The starting design is a nanobody directed at an Rrf2 family transcriptional regulator from an unclassified Elusimicrobiota bacterium. All complexes here are computer models, so both the contacts and the binding outcomes are predictions, not measurements.

Target sequence: MQIPDIQIVGLTAPIRHALQGLAALAARPDLCLGAKRVARRLRLPEDALSKCFQRLAAGGIIESRRGPGGGYRLVRAPKSVSLAEVACALESGGSRAGRCVLQDRPCRGEEHCVLHHAASMADARMKEALARLTLADLACGPRSRPRADGRRPGPSPRRFR

Starting nanobody: QVQLVETGGGLVQAGGSLRLSCAASGNIRSIYEMGWFRQAPGKQRELVAAIAIFNLATYADSVKGRFTISRDNTKGSVYLQMNSLKPEDTAVYYCAALDILGEDPDFDYWGRGTQVTVSS

The predicted pose of the binder on its target:
């Protein structure tokens, strides 16, 4: 039997919207950008992105600034913000850990969920990736990452940053 | 402030392949997304493929599985690999770029276009 070529693993809409908005902020960390302006440019729902930015600000990922030139900007360098931190800041309720992928209810152990092992392995791998990836991995083209010795990447200046 | 230059167009037989390139120059720090549009004679310009600074790619349904967009951020270049070409793909292909600081909902910068002709 052929399994359909569909995407089974994905991010929730709030996380997807937040990552796209944060990428815009990370592209110009020297500027404050309004959530409404970013949403319009990225063709995202304005109220959804505004709520994401409010949560990210409450979680200390970004800060808001009032007045002329106001908006939001990153609090830390993009390379120091993990995607796991972003996901945690966006969590609206308790953990979804241990939930059954078929019924969306707490699992009662492997004997009650046929897909438990596969779901647990996929969840663990996703969490590992989110912990390793940072906003720098989303904002910059080629990875401008610290080397093992912490030296600056590449020669400067470069036109496309 | 941003100039886009397309290369790689030409005449190709149906079933063949072409690779388009677009080089961006100028003040490109706030370019969020780059893409390819095409316009056939008598038709409206349509999006073919776009790629954001995260390598997030989107494709028109008519080209999925046949075309691949990619980006070389060290050079500020974007590419369109076009495989299994059909006569319906005949069009002028334009490179476009979206500046996150722009005011208009449309893409801000456009190249002059490159002709792709697919003969049957």
């Amino acid at each position: 039997m052929q399994i359909p070529d569909i995407q089974i693993v994905g991010l929730t809409a709030p996380i997807r919207h937040a990552l796209q908005g944060l990428a815009a902020l990370a592209a110009r960390p020297d500027l404050c950008l309004g959530a409404k302006r970013v949403a319009r440019r990225l063709r995202l729902p304005e109220d959804a992105l505004s709520k994401c930015f409010q949560r990210l600000a409450a979680g200390g990922i970004i800060e808001s600034r009032r007045g002329p030139g106001g908006g939001y900007r990153l609090v830390r360098a993009p390379k120091s913000v993990s995607l796991a931190e972003v996901a945690c800041a966006l969590e609206s309720g308790g953990s979804r850990a241990g939930r059954c992928v078929l019924q969306d209810r707490p699992c009662r152990g492997e004997e009650h969920c046929v897909l438990h092992h596969a779901a647990s392995m996929a969840d663990a791998r996703m969490k590992e990736a989110l912990a390793r990836l940072t906003l720098a991995d989303l904002a910059c083209g080629p990875r401008s990452r610290p080397r093992a010795d912490g030296r600056r990447p590449g020669p400067s200046p470069r036109r496309f940053r | 402030q941003v100039q886009l230059v397309e290369t790689g167009g030409g005449l190709v037989q149906a079933g063949g392949s072409l690779r388009l390139s677009c080089a961006a120059s100028g003040n490109i720090r706030s370019i969020y997304e780059m893409g390819w549009f095409r316009q056939a004679p008598g038709k409206q310009r349509e999006l073919v493929a776009a790629i954001a600074i995260f390598n997030l790619a989107t494709y028109a349904d008519s080209v999925k599985g046949r075309f691949t967009i990619s980006r070389d951020n060290t050079k500020g270049s974007v590419y369109l690999q076009m495989n299994s070409l059909k006569p319906e793909d005949t069009a002028v292909y334009y490179c476009a770029a979206l500046d996150i600081l722009g005011e208009d909902p449309d893409f801000d910068y456009w190249g002059r276009g490159t002709q792709v002709t697919v003969s049957s």

Numbering is sequential along each chain, and residues are the binder's unless marked as the target's. In CDR1, R29 and S30 rest against target R28, while Y32 lies on target A23 and L42. F54 in CDR2 touches target A23 and L138. CDR3 gathers around target R41 through packing, backbone hydrogen bonds and a salt bridge from D108. Each variant is built on, and compared with, the best design so far, called the template.

With R29G/L98V, predicted affinity falls. The CDR1 glycine removes a positive charge beside target R28, but also the packing there, and the CDR3 valine shortens a side chain that leaned on target R41. The variant has no reliable pose, so lost packing is only a possible explanation.

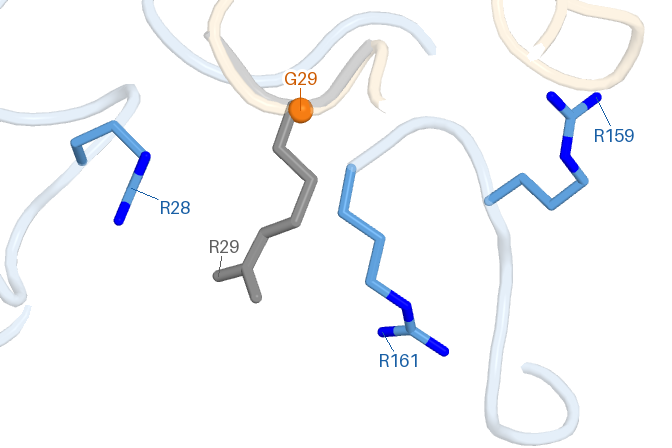
R29G near target R28, with the variant overlaid on the template's pose; close-ups show old side chains in gray, new ones in orange and target residues in blue. Each close-up shows one of several predicted models, with close polar atoms joined by dashes; the text goes by what most predictions agree on, which may be fewer bonds.

L98G/G102F, both in CDR3, gives a poorer predicted binder. The leucine against target R41 disappears, and a bulky ring replaces a glycine that only grazed target R37 and R41. Either lost contact or crowding could be responsible, since the model cannot place this variant with confidence.

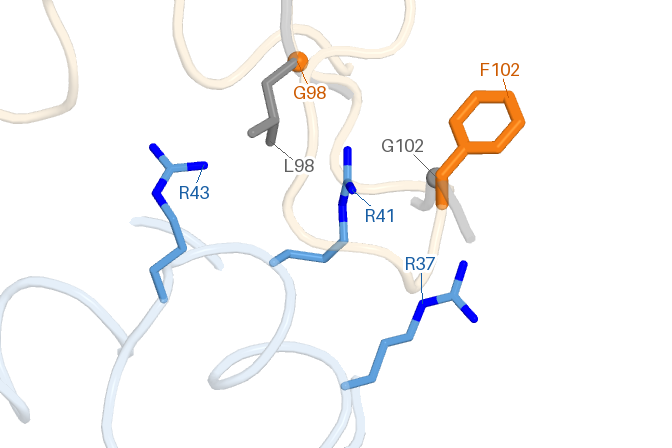
L98G/G102F overlaid on the template's pose, beside target R37, R41 and R43.

L98E/I100D is computed to be strongly unfavorable. Acids might seem suited to an arginine-rich site, but these CDR3 positions supplied nonpolar packing, L98 on target R41 and I100 on target A24 and L42. No dependable pose emerges, perhaps because charged groups are costly to bury there.

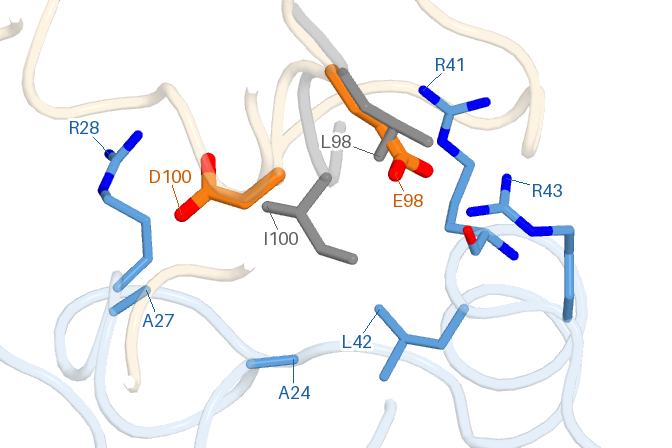
L98E/I100D overlaid on the template's pose, with target A24, R41 and L42.

Predicted affinity rises with F54M/D104G. The flexible CDR2 methionine keeps the contacts with target A23 and L138 and adds target Q20. In CDR3, G104 retains the backbone hydrogen bond to target R41. As the pose shifts, Y32 gains a hydrogen bond to the backbone of target Q20, and E103 a backbone bond to target R41. Neither mutation can be credited separately, and the pair becomes the template.

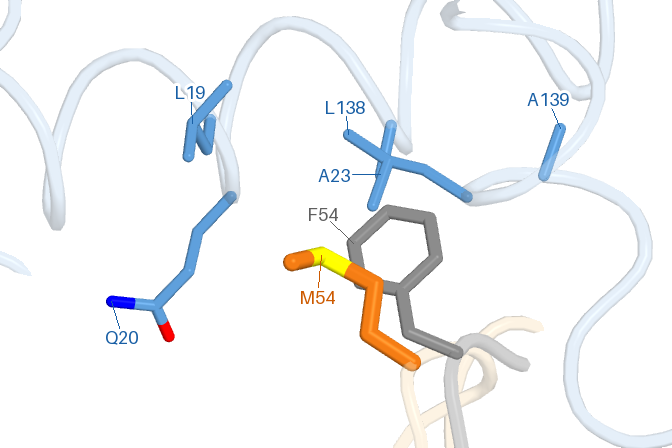
F54M among target Q20, A23 and L138.

R29S/M54F/E103D is a better predicted binder. Serine in CDR1 gives up a salt bridge to target D30 but ends the like-charge encounter with target R28. The shorter CDR3 acid, D103, forms a salt bridge with target R37. In a shifted pose, the restored F54 nestles among target L22, A23, A26, L135, L138, A139 and F160, and N55 hydrogen-bonds to the backbone of target L138. Better charge pairing and fuller burial of the ring may both contribute. All three mutations are carried forward.

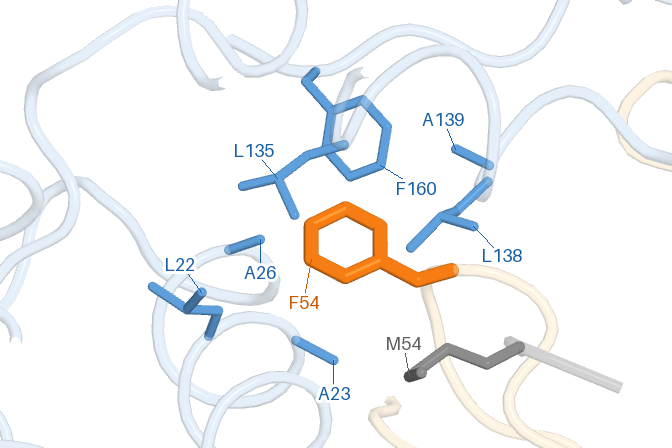
M54F with target L22, A23, L135, L138 and F160.

For I31D/G102R, predicted affinity falls sharply, and the binder's placement becomes uncertain. I31 in CDR1 only brushed target A27, whereas G102 made a backbone hydrogen bond to target R41. An arginine here could bring both bulk and repulsion, though the new aspartate may share the blame.

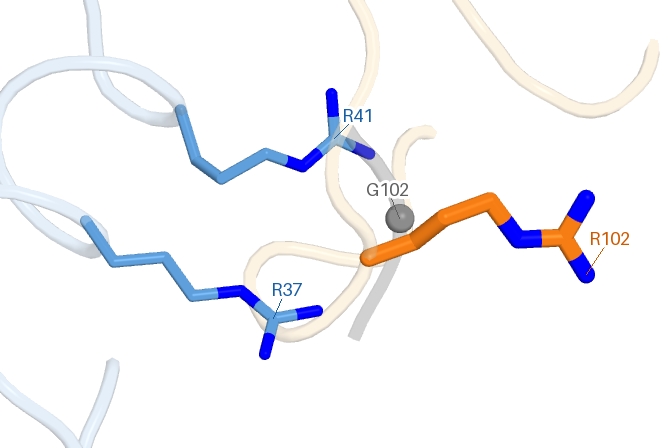
G102R overlaid on the template's pose, next to target R37 and R41.

Y32E/G104P/P105A makes a much poorer predicted binder, with no trustworthy pose. Glutamate replaces a ring that packed on target A23, A24 and L42 and hydrogen-bonded to target Q20. In CDR3, proline constrains a backbone that bonded to target R41, while alanine removes the proline ring lying on target R43. Any of these could matter.

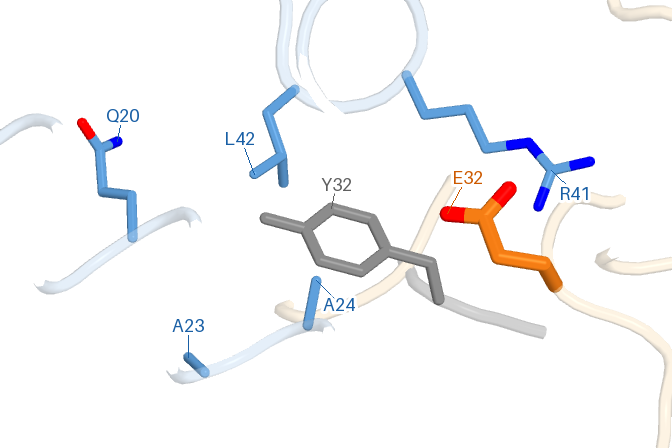
Y32E near target Q20, A23, A24 and L42.

S29W/N55L is computed to be highly unfavorable. Where serine skimmed target A27 and R28, tryptophan packs on target P146. The CDR2 leucine cannot replace the asparagine's hydrogen bond to the backbone of target L138. The pose moves, S30 loses target R28, and Y32 loses target A24. The contacts gained apparently fail to make up for these.

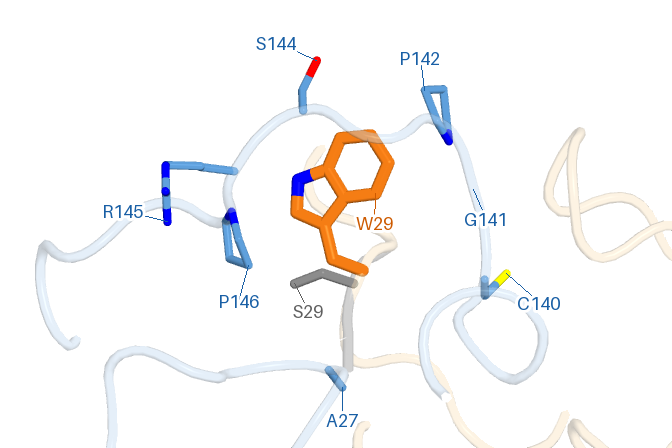
S29W near target A27 and P146, with the template overlaid on the variant's pose.

A52M/A57T, in CDR2, leaves predicted affinity about the same. Methionine reaches target Q20, which alanine did not, and threonine keeps the backbone hydrogen bond to target R16. I100 also picks up target L42. Extra contacts do not always bring a predicted gain, and the template stays.

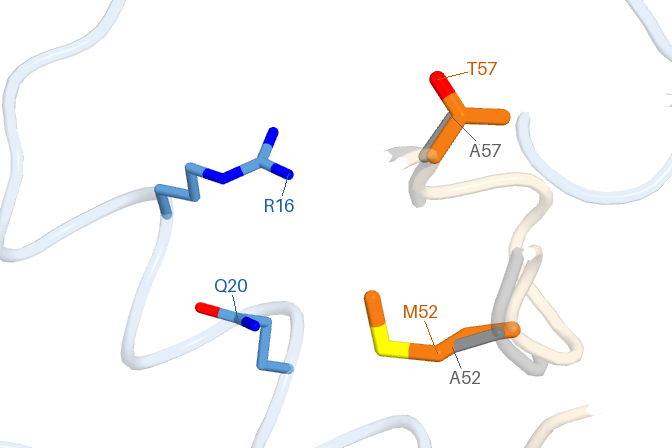
A52M/A57T beside target R16 and Q20.

Predicted affinity falls steeply with A57Y/I100W/L101M. A57 made a backbone bond to target R16, while in CDR3, I100 packed on target A24 and L101 on target L31. Two large rings may be more than these places can hold, but without a credible pose that remains a guess.

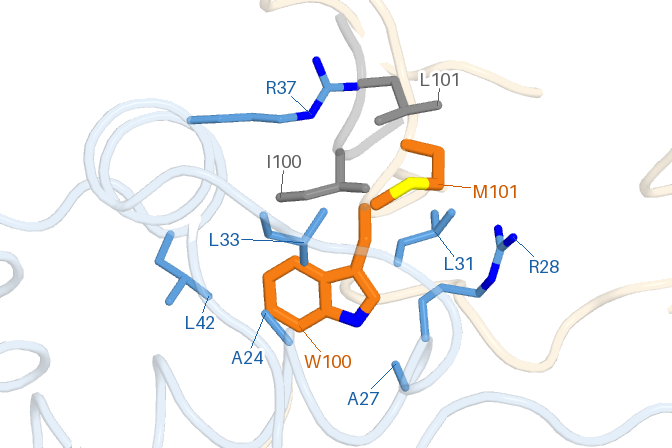
I100W/L101M with target A24, L31 and R37.

Y32M/L98I/I100L is computed to be unfavorable. In a shifted pose, M32 still touches target A24 and L42 but loses target A23 and, lacking a hydroxyl, the bond to target Q20. I98 makes only glancing contact with target R41. L100 actually extends its packing to target L33, V38 and R41, which suggests that the losses elsewhere weigh more.

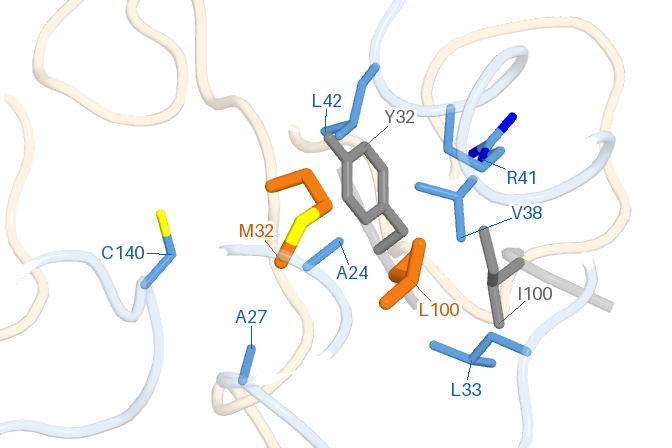
Y32M/I100L among target A24, L33, V38, R41 and L42.

A52I/D106E is a better predicted binder and becomes the template. Isoleucine adds CDR2 packing on target Q20, and the longer CDR3 acid keeps the backbone bond to target R41, while F54 loses target A26 and L56 loses target L19. Methionine at 52 also reached target Q20 without a gain, so the contacts alone do not explain this result.

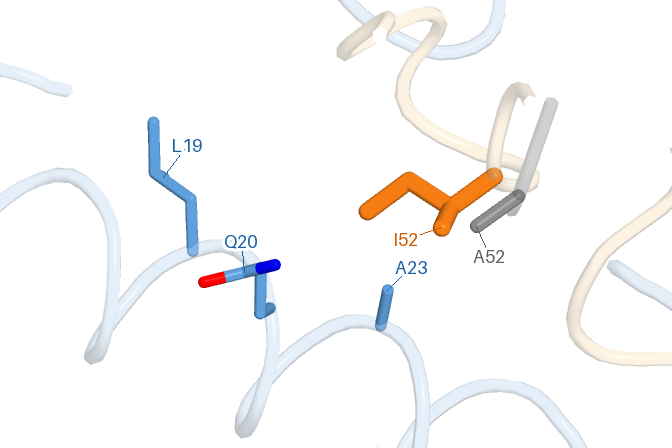
A52I beside target L19, Q20 and A23.

L98F/D108G is computed to be very unfavorable and yields no convincing pose. Both CDR3 residues engaged target R41, one by packing and the other by a salt bridge. Glycine cannot pair with that charge, and phenylalanine may fit less well than leucine.

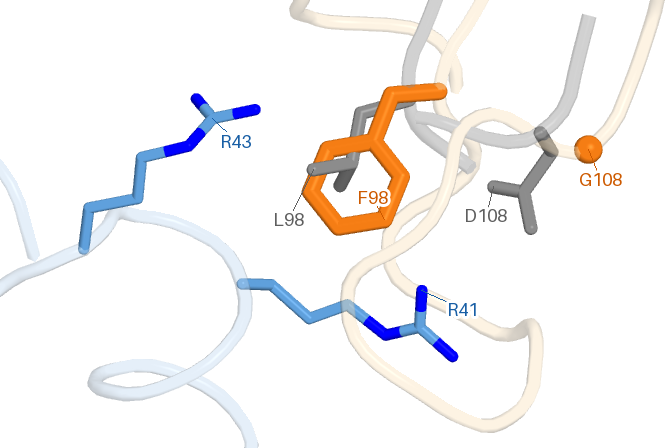
L98F/D108G near target R41 and R43.

I31M/Y32D produces a far poorer predicted binder, whose position is unresolved. In CDR1, I31 had no lasting target contact, which makes Y32D the likelier cause. A short acid is ill suited to covering target A23, A24 and L42 as the tyrosine did.

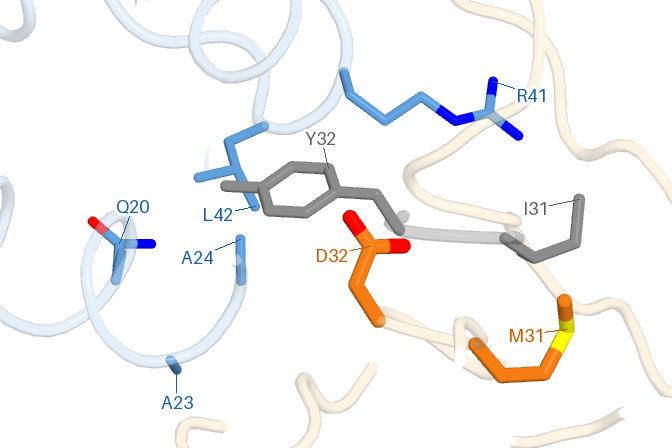
I31M/Y32D with target Q20, A23, A24 and L42.

With L98V/P105T/F107Y, all in CDR3, predicted affinity falls. T105 preserves the proline's packing and backbone bond with target R43, but Y107 loses a faint contact with that arginine. V98 scarcely reaches target R41, again suggesting that leucine's length and shape matter.

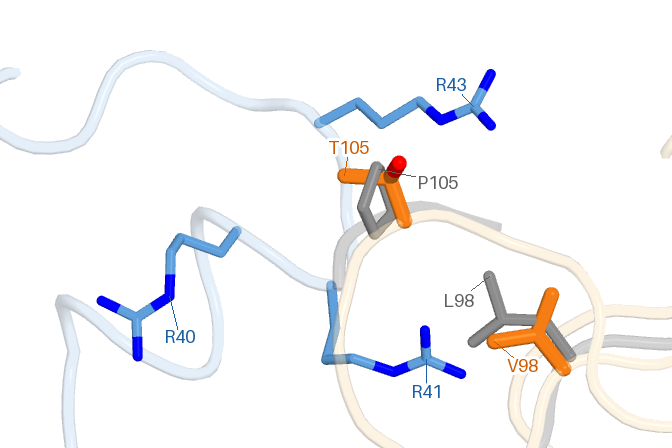
L98V/P105T near target R40, R41 and R43.

I53P/F54Y/D108R is a much poorer predicted binder, and no firm pose is found. Proline replaces a CDR2 isoleucine packed on target A23, A26 and F160. Tyrosine adds a hydroxyl to a ring in nonpolar surroundings, and arginine swaps the salt bridge with target R41 for a like charge. Each is a plausible liability.

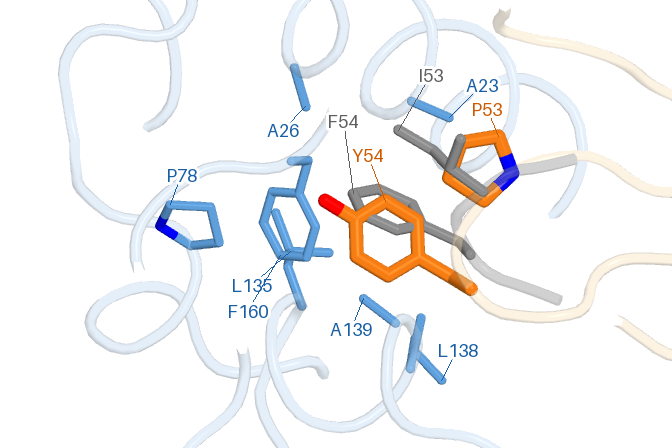
I53P/F54Y overlaid on the template's pose, with target A23, A26, L135, L138 and F160.

The best design overall carries R29S/A52I/E103D/D104G/D106E, with position 54 back at phenylalanine. It is a far better predicted binder than the start, although its modeled interface is only moderately certain.

Final nanobody: QVQLVETGGGLVQAGGSLRLSCAASGNISSIYEMGWFRQAPGKQRELVAAIIIFNLATYADSVKGRFTISRDNTKGSVYLQMNSLKPEDTAVYYCAALDILGDGPEFDYWGRGTQVTVSS

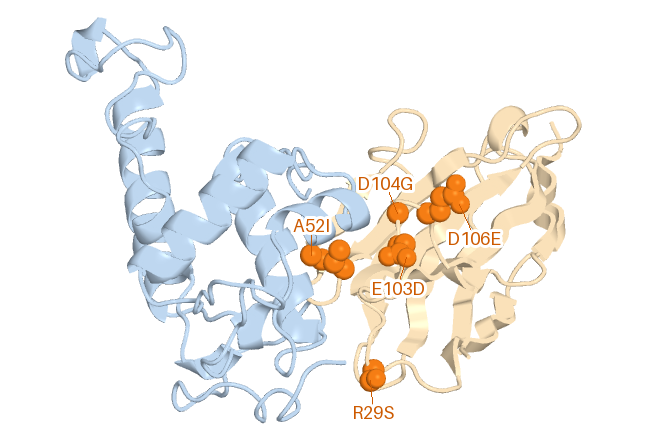
The whole final complex, with the target in pale blue, the binder in pale orange and side chains that differ from the start as orange spheres.

The predictions favor a binder that serves two kinds of surface, with the caution that no mutation was tested alone. The nonpolar patch around target A23 and L138 suits hydrophobic side chains: I53, I100 and F54, although methionine is also accommodated at 54. Y32 adds both a ring and a hydrogen bond, I52 packs on target Q20, and N55 offers a polar partner to the target backbone.

Around target R37, R41 and R43, the models favor acids at 103, 108 and 33, respectively, with leucine at 98 and a CDR3 backbone free to form hydrogen bonds. They also favor a small, neutral serine at 29, near target R28. The changes to avoid, on this evidence, are acids at the packing positions 32, 98 and 100, bulky residues at 102, added positive charge near the target's arginines, and replacing L98 or Y32 even with another hydrophobic side chain.